A glutamate lies in a loop of the Plasmodium Fam-a protein, just ahead of a helix lined with greasy side chains. Around it is the site for our binder, a nanobody. The structures are computed, and each change in binding is a prediction rather than a measurement.

Target: MINILYISPSNLTIHINETSRRNDERSCNRFTTTIQSDDDYSLYNTYAEDATVYFKQHGGVDIGKIELKIPDSDNYDDIVKILWDPNGAQQFDGNFINGKFVRIYSPNLVMVQLRSRSLVGLAQEYLYALAHKVKVSENETIIVHASANINDHNDTYEYGYRNAILESANSFQTEIESEEDIRNGEIVKTYINLFGCIIKKEDDCVNLTCVNSIDVESPNMEDLILKVVKATKMAALTNLKNIVENS

Starting nanobody: QVQLVESGGGPVEAGGSLRLSCAASGRTFDIIFMAWFRQAPGKEREFLSVLSWRFGDTSIADSVKGRFTMSRDPAKITVYLQMNGLKPEDTAVYYCAAHVNLRGLVRFRSDEFYDWGQGTQVTVSS

A model of the two together, with the target as the first chain:
């Protein structure tokens, strides 16, 4: 019933485990999906000297990676809070509208609803995702978001969404009732295959490595525009430097 | 409120080369794309090339692929159009344009750009 996501720091490996609730019996169904974070990433661009974006193909979709360092290691707790807060993106992403936890499975495993403006259109978009926060150590936290089969009867795809990155997410299925504006068809449903961040507190900075694979359905869009859309979502994270420098 | 200034146009013999420049000023941190268009007398503006400002990638129209190349200098906030193998039919006013957000942008058409330079004339003699 409950899915638990893990990301290995060295390989960005994601593990989903189900844990039995019975005290006298343990049943663990493990769903293991490995995202190979080997050297097949291609350099796309370097924004500032300490923020670099890469891309690769996996399972027919793009996966973007951004590496950045945010000065002052004392910002670690605040960065973790911003990235976990369902409304945290409002601070660094100008297209973000709002978010909320719609189900809480544990303090560190939730279902989120996120709403944003389309980067290229005027319509609002929304998504559902499972979100998992893992404290690896006092100096390292991993946060993962992934869409699954979360049915609110407003699917964009005729035969349902399938996660091309995290195969174990495809075995999670649930139903949820969305707000009236969504039920009226006013808001386009979108999906995130994966958004994962490794947040490391280092001696003089916070080292942030994030991967992102968003599901952008735009069959008539120029390839360069589509790639810029995906990269712009990644690059929004660079605004974290400005937020923590001013606090 | 991006200001764009083209330069480098002028007369050139067929087969020759020119390098156009477009310097940007004002609210340049908003720039997402910089593009080159041209307009021959009595014709619509024709897309030539576009550069993603933050990422450096370019796309070149098929009609000039292999002859024209777009590049940038981030320190000068400037883009360039290197034009080689020029032909009389390349005679036109060449315009620099910028796109400061992704809204409504599906193709690189002239009606999707709102920040334009005043243009620089290129005249290719036979």
């Amino acid at each position: 019933m409950i899915n638990i996501l893990y990301i290995s720091p060295s390989n960005l490996t994601i593990h989903i485990n189900e844990t039995s609730r019975r005290n006298d019996e343990r049943s663990c169904n493990r769903f293991t999906t490995t995202i190979q974070s080997d050297d097949d990433y291609s350099l796309y661009n370097t924004y500032a000297e300490d923020a670099t974006v890469y891309f690769k193909q996996h399972g027919g979709v793009d996966i973007g990676k951004i590496e950045l360092k945010i000065p002052d290691s004392d910002n670690y707790d605040d960065i973790v809070k911003i990235l976990w807060d369902p409304n945290g993106a409002q601070q660094f992403d100008g297209n973000f509208i709002n978010g909320k936890f719609v189900r809480i499975y544990s303090p560190n495993l939730v279902m989120v609803q996120l709403r944003s403006r389309s980067l290229v259109g005027l319509a609002q978009e929304y998504l559902y995702a499972l979100a998992h926060k893992v404290k690896v150590s006092e100096n390292e936290t991993i946060i993962v978001h992934a869409s699954a089969n979360i049915n609110d009867h407003n699917d964009t795809y005729e035969y349902g969404y399938r996660n091309a990155i995290l195969e174990s997410a495809n075995s999670f299925q649930t139903e949820i009732e969305s707000e009236e504006d969504i039920r009226n068809g006013e808001i386009v449903k979108t999906y995130i295959n994966l958004f994962g961040c490794i947040i490391k507190k280092e001696d003089d900075c916070v080292n942030l490595t994030c991967v992102n694979s968003i599901d952008v359905e735009s069959p008539n869009m120029e390839d360069l525009i589509l790639k810029v859309v995906k990269a712009t979502k990644m690059a929004a994270l660079t605004n974290l430097k400005n937020i923590v420098e001013n606090s | 409120q991006v200001q764009l200034v083209e330069s480098g146009g002028g007369p050139v013999e067929a087969g020759g080369s020119l390098r156009l420049s477009c310097a940007a000023s004002g609210r340049t941190f908003d720039i997402i794309f910089m593009a080159w268009f041209r307009q021959a007398p009595g014709k619509e503006r024709e897309f030539l090339s576009v550069l993603s400002w933050r990422f450096g990638d370019t796309s070149i129209a098929d009609s000039v692929k292999g002859r024209f190349t777009m590049s940038r200098d981030p320190a000068k906030i400037t883009v360039y159009l290197q034009m080689n193998g020029l032909k009389p039919e390349d005679t036109a006013v060449y315009y620099c344009a910028a796109h400061v957000n992704l809204r409504g942008l599906v193709r690189f058409r002239s009606d999707e750009f709102y920040d334009w330079g005043q243009g620089t004339q290129v005249t290719v003699s036979s």

Numbering runs sequentially along each chain, without an antibody scheme. The target's glutamate is Glu222, and its helix carries Leu224, Ile225, Val228 and Val229. Nearby are a loop bearing Leu119 and Val120 and a strand bearing Tyr44, Asn45 and Tyr47. Every swap is made in the nanobody, on the running best.

## Positions 33 and 106

Problem: What is the expected binding outcome of Phe33 to Ser with Val106 to Leu?

Solution: Probably greatly diminished binding. Originally, Phe33 in CDR1 rests on the target's Leu224, Ile225 and Val228, while Val106 in CDR3 touches Asn220 and Met221. Small, polar serine would leave the greasy helix uncovered, but the variant cannot be placed reliably and neither swap can be blamed alone.

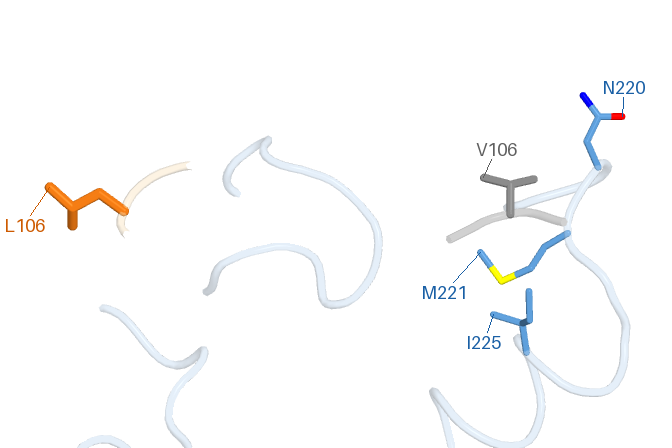
Val106 to Leu, overlaid on the earlier pose by Asn220, Met221 and Ile225, with the old side chain gray, the new one orange and target residues blue. In every panel, a dashed line is a polar contact in that particular model; the description keeps to bonds found in a majority of the models.

## Position 50

Problem: Could Val50 to Arg give the binder a tighter hold on the target?

Solution: No, a far looser hold is predicted. Val50 in CDR2 only grazes the target's Leu224, and with arginine no dependable pose emerges. A long, charged side chain may not fit beside that hydrophobic surface.

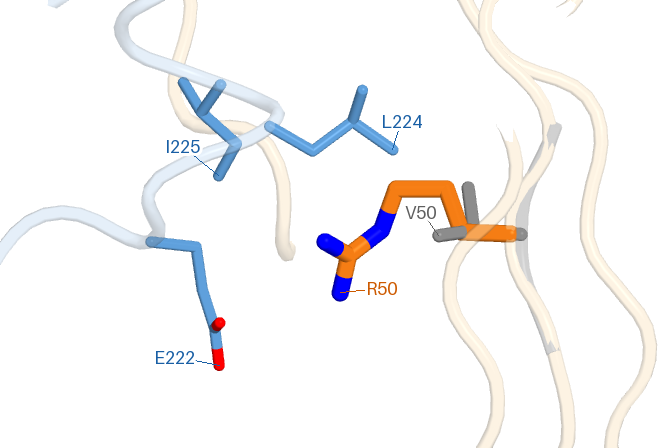
Val50 to Arg, overlaid on the earlier pose near Glu222, Leu224 and Ile225.

## Position 106

Problem: How does Val106 to Tyr look for binding?

Solution: Promising: predicted binding improves, and this becomes the running best. Tyrosine keeps valine's backbone hydrogen bond to the target's Glu222 and its contact with Met221, but trades Asn220 for Val120. The ring may help by spanning two target loops, even though the binder's Arg107 stops resting against Glu222.

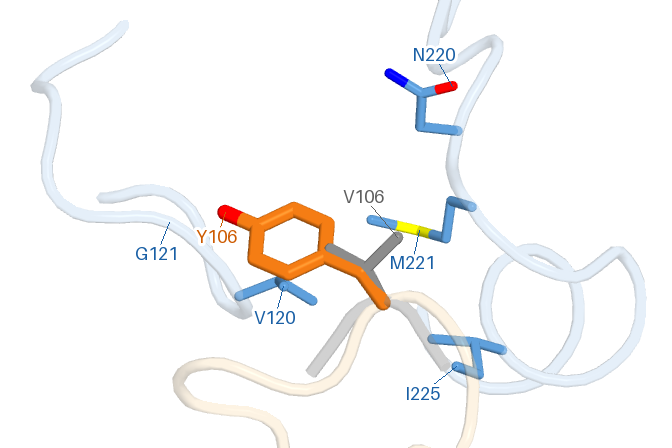
Val106 to Tyr, with Val120, Asn220 and Met221.

## Position 54

Problem: How does Arg54 to Tyr change affinity for the target?

Solution: It probably leaves it about unchanged, so arginine stays. This CDR2 position loses its contact with the target's Tyr47 but keeps a backbone hydrogen bond to Asn45, which suggests that the main chain matters more here than the charge.

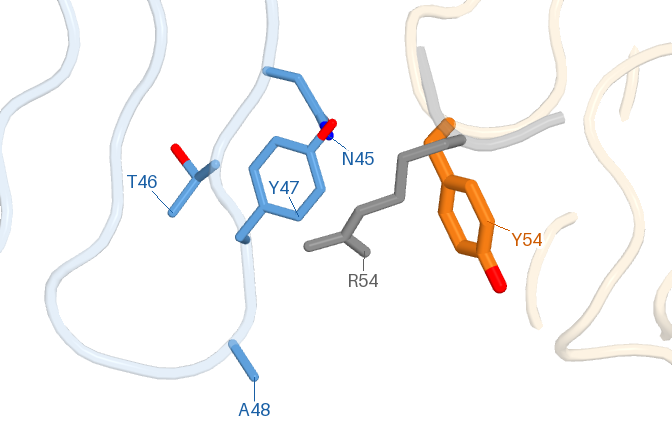
Arg54 to Tyr, beside Asn45 and Tyr47.

## Position 103

Problem: What is the expected binding outcome of Arg103 to Lys?

Solution: Probably similar binding, and the swap is not kept. In the running best, Arg103 of CDR3 hydrogen-bonds to the backbone of the target's Gly121 and leans on Leu122. Lysine retains that bond, adds one to the backbone of Ser118 and leans on Leu119 instead. Either flexible, positive side chain seems to suit this loop.

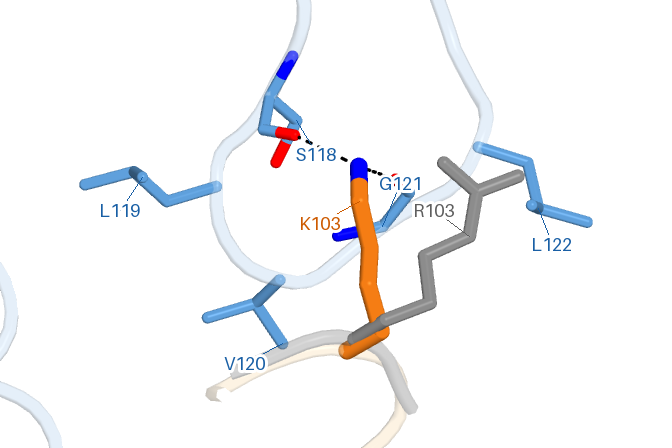
Arg103 to Lys, with Ser118, Leu119, Gly121 and Leu122.

## Position 33

Problem: Could Phe33 to Tyr tighten the binder's hold?

Solution: No, the modelled hold is much looser, and the pose becomes uncertain. Tyrosine adds only a hydroxyl to the ring lying on the target's Leu224, Ile225 and Val228. That patch may offer it neither room nor a hydrogen-bond partner.

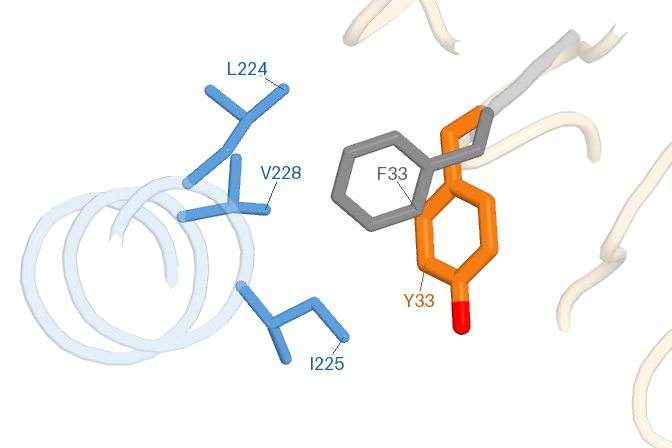
Phe33 to Tyr, overlaid on the earlier pose against Leu224, Ile225 and Val228.

## Position 106 again

Problem: How does Tyr106 to Ile look for binding?

Solution: Poor; predicted binding deteriorates, so tyrosine stays. Isoleucine keeps the backbone bond to the target's Glu222 but returns to valine's partners, Asn220 and Met221, giving up Val120. This supports the idea that the ring's reach is useful.

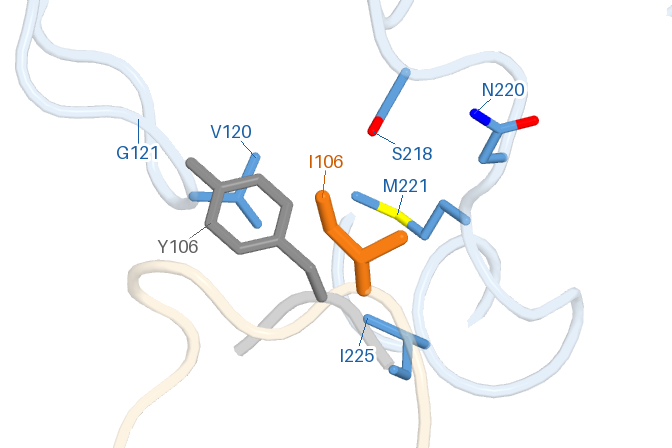
Tyr106 to Ile, with Val120, Asn220 and Met221.

## Positions 56 and 104

Problem: How do Gly56 to Asn and Gly104 to Glu together change affinity?

Solution: They probably leave it much the same, and both glycines stay. In CDR2, Gly56 brushes the target's Asn45, while asparagine finds no lasting partner. In CDR3, Glu104 makes the same backbone hydrogen bond to Val120 as glycine does. Neither new side chain appears to engage the target.

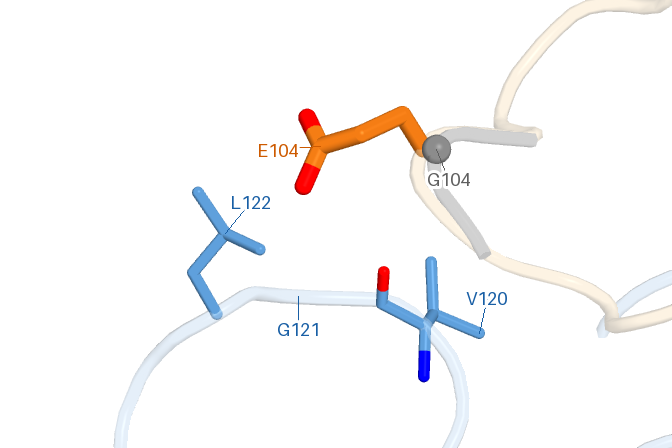
Gly104 to Glu, beside Val120, Gly121 and Leu122.

## Position 102

Problem: What is the expected binding outcome of Leu102 to Val?

Solution: Probably much weaker binding. Both side chains touch the target's Leu119 and Val229, but the surrounding CDR3 contacts change. The binder's Gly104 loses its backbone bond to Val120, and its Arg103 presses against the target's like-charged Arg117. A hydrogen bond gained from Arg107 to the target's Asn220 backbone apparently cannot compensate. Shorter, branched valine may seat the loop differently.

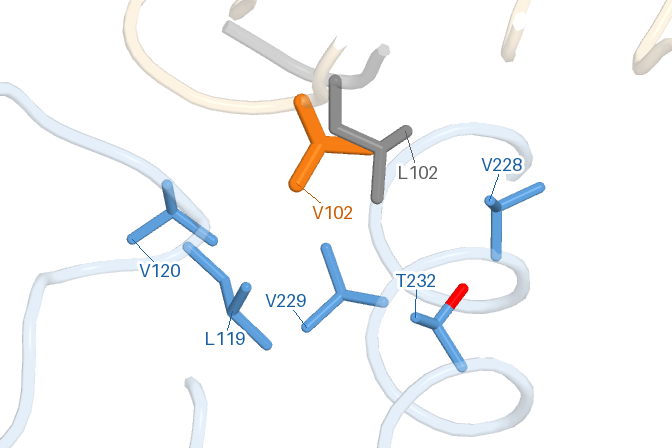
Leu102 to Val, with Leu119, Val120 and Val229.

## Position 108

Problem: Could Phe108 to His give a tighter hold?

Solution: No, a far looser one is expected. Phe108 in CDR3 covers the target's Glu222, Leu224 and Ile225, whereas the histidine variant has no trustworthy pose. A smaller, more polar ring is plausibly a poor match for the start of the helix.

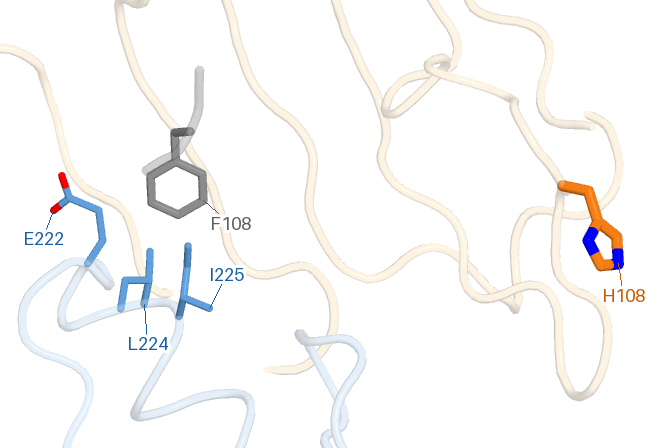
Phe108 to His, overlaid on the earlier pose by Glu222, Leu224 and Ile225.

## Positions 57 and 102

Problem: How does Asp57 to Ala with Leu102 to Trp look for binding?

Solution: Very poor; predicted binding falls sharply and the pose is unresolved. Asp57 in CDR2 hydrogen-bonds to the target's Tyr44, touches Leu224 and forms a salt bridge with Lys227. Alanine can make neither polar link, and tryptophan may crowd the space by Leu119 and Val229. Either swap could be responsible.

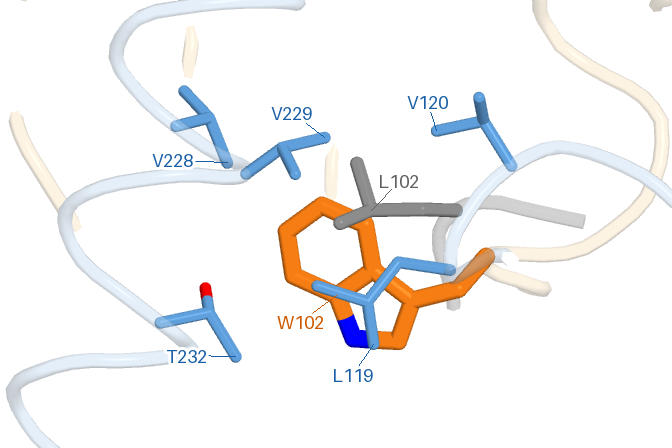
Leu102 to Trp, near Leu119, Val228 and Val229.

## Position 108 again

Problem: How does Phe108 to Val change affinity?

Solution: It probably lowers it greatly. The nanobody adopts a different pose, in which valine leaves the target's Glu222, Leu224 and Ile225 and merely skims Leu122. Taken with histidine, this suggests that the position needs both size and hydrophobicity.

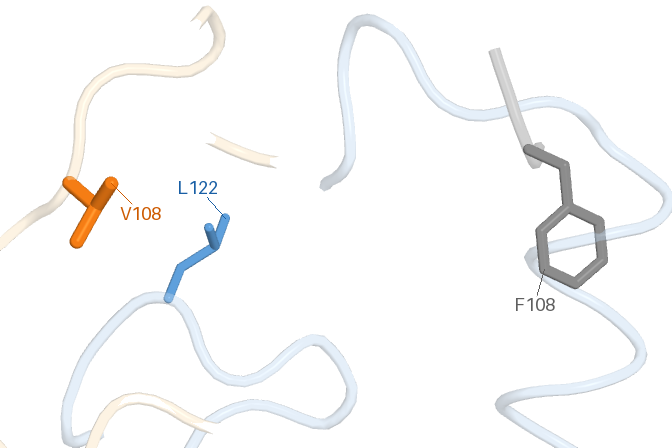
Phe108 to Val, near Leu122, with the old binder overlaid on the new pose.

## Positions 33 and 102

Problem: What is the expected binding outcome of Phe33 to Ile with Leu102 to Val?

Solution: Probably greatly diminished binding, with no reliable pose. Both swaps shrink side chains that meet the target's helix, at Leu224, Ile225 and Val228 for the first and Val229 for the second. Val102 already fares badly alone, so isoleucine's effect remains unknown.

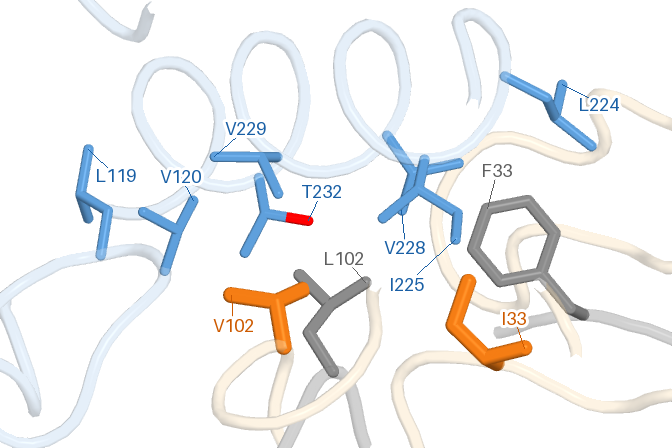
Phe33 to Ile and Leu102 to Val, with Leu119, Leu224, Ile225, Val228 and Val229.

## Positions 54 and 59

Problem: Could Arg54 to Asn with Ser59 to Met give a tighter hold?

Solution: Yes, a tighter hold is predicted, and both swaps enter the running best. Asn54 preserves arginine's backbone bond to the target's Asn45 and its contact with Tyr47. Also in CDR2, Ser59 scarcely reaches Leu224, whereas the longer methionine lies against Glu222. That added packing could explain the gain, but neither swap is tested alone.

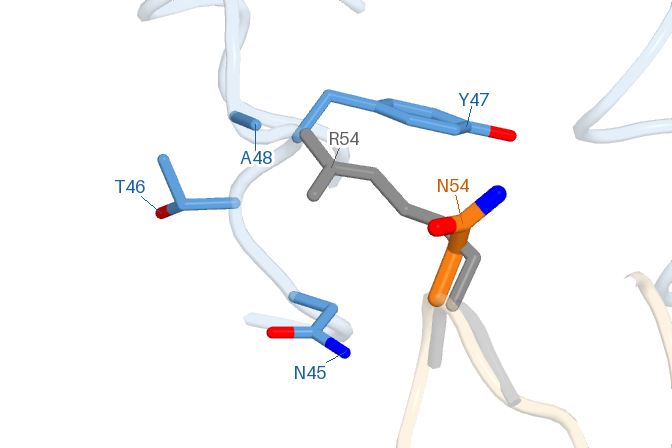
Arg54 to Asn, beside Asn45 and Tyr47.

## What the target wants

The best design overall carries Arg54 to Asn, Ser59 to Met and Val106 to Tyr. Its predicted binding is far better than the starting nanobody's, with moderate confidence in the modelled interface.

Final nanobody: QVQLVESGGGPVEAGGSLRLSCAASGRTFDIIFMAWFRQAPGKEREFLSVLSWNFGDTMIADSVKGRFTMSRDPAKITVYLQMNGLKPEDTAVYYCAAHVNLRGLYRFRSDEFYDWGQGTQVTVSS

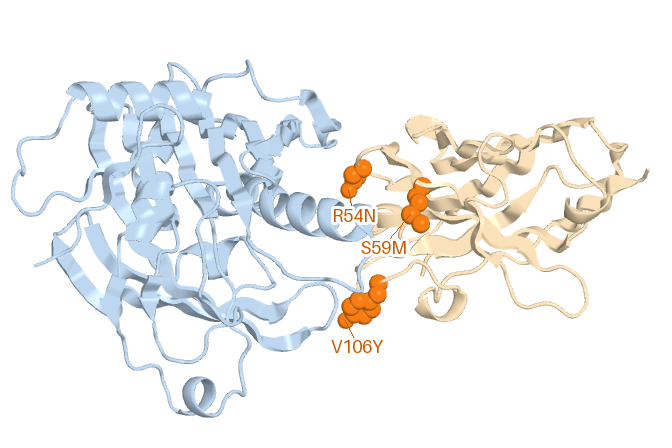
The final complex, with the target pale blue, the binder pale orange and side chains that differ from the start as orange spheres.

The predictions favor hydrophobic cover for the target's helix: phenylalanine at binder positions 33 and 108, and leucine at 102. They also favor tyrosine at 106, reaching both Val120 and Met221, and the pairing of Asn54 with Met59. The binder's Phe55 and Leu105 add packing but are never varied, and its Asp57, bonded to the target's Tyr44, changes only alongside another swap.

Binder positions 54, 103 and 104 appear more tolerant, with hydrogen bonds involving the backbone persisting through the swaps tried. The predictions argue against a hydroxyl on the ring at 33, a smaller or more polar side chain at 108, valine at 102 and arginine at 50.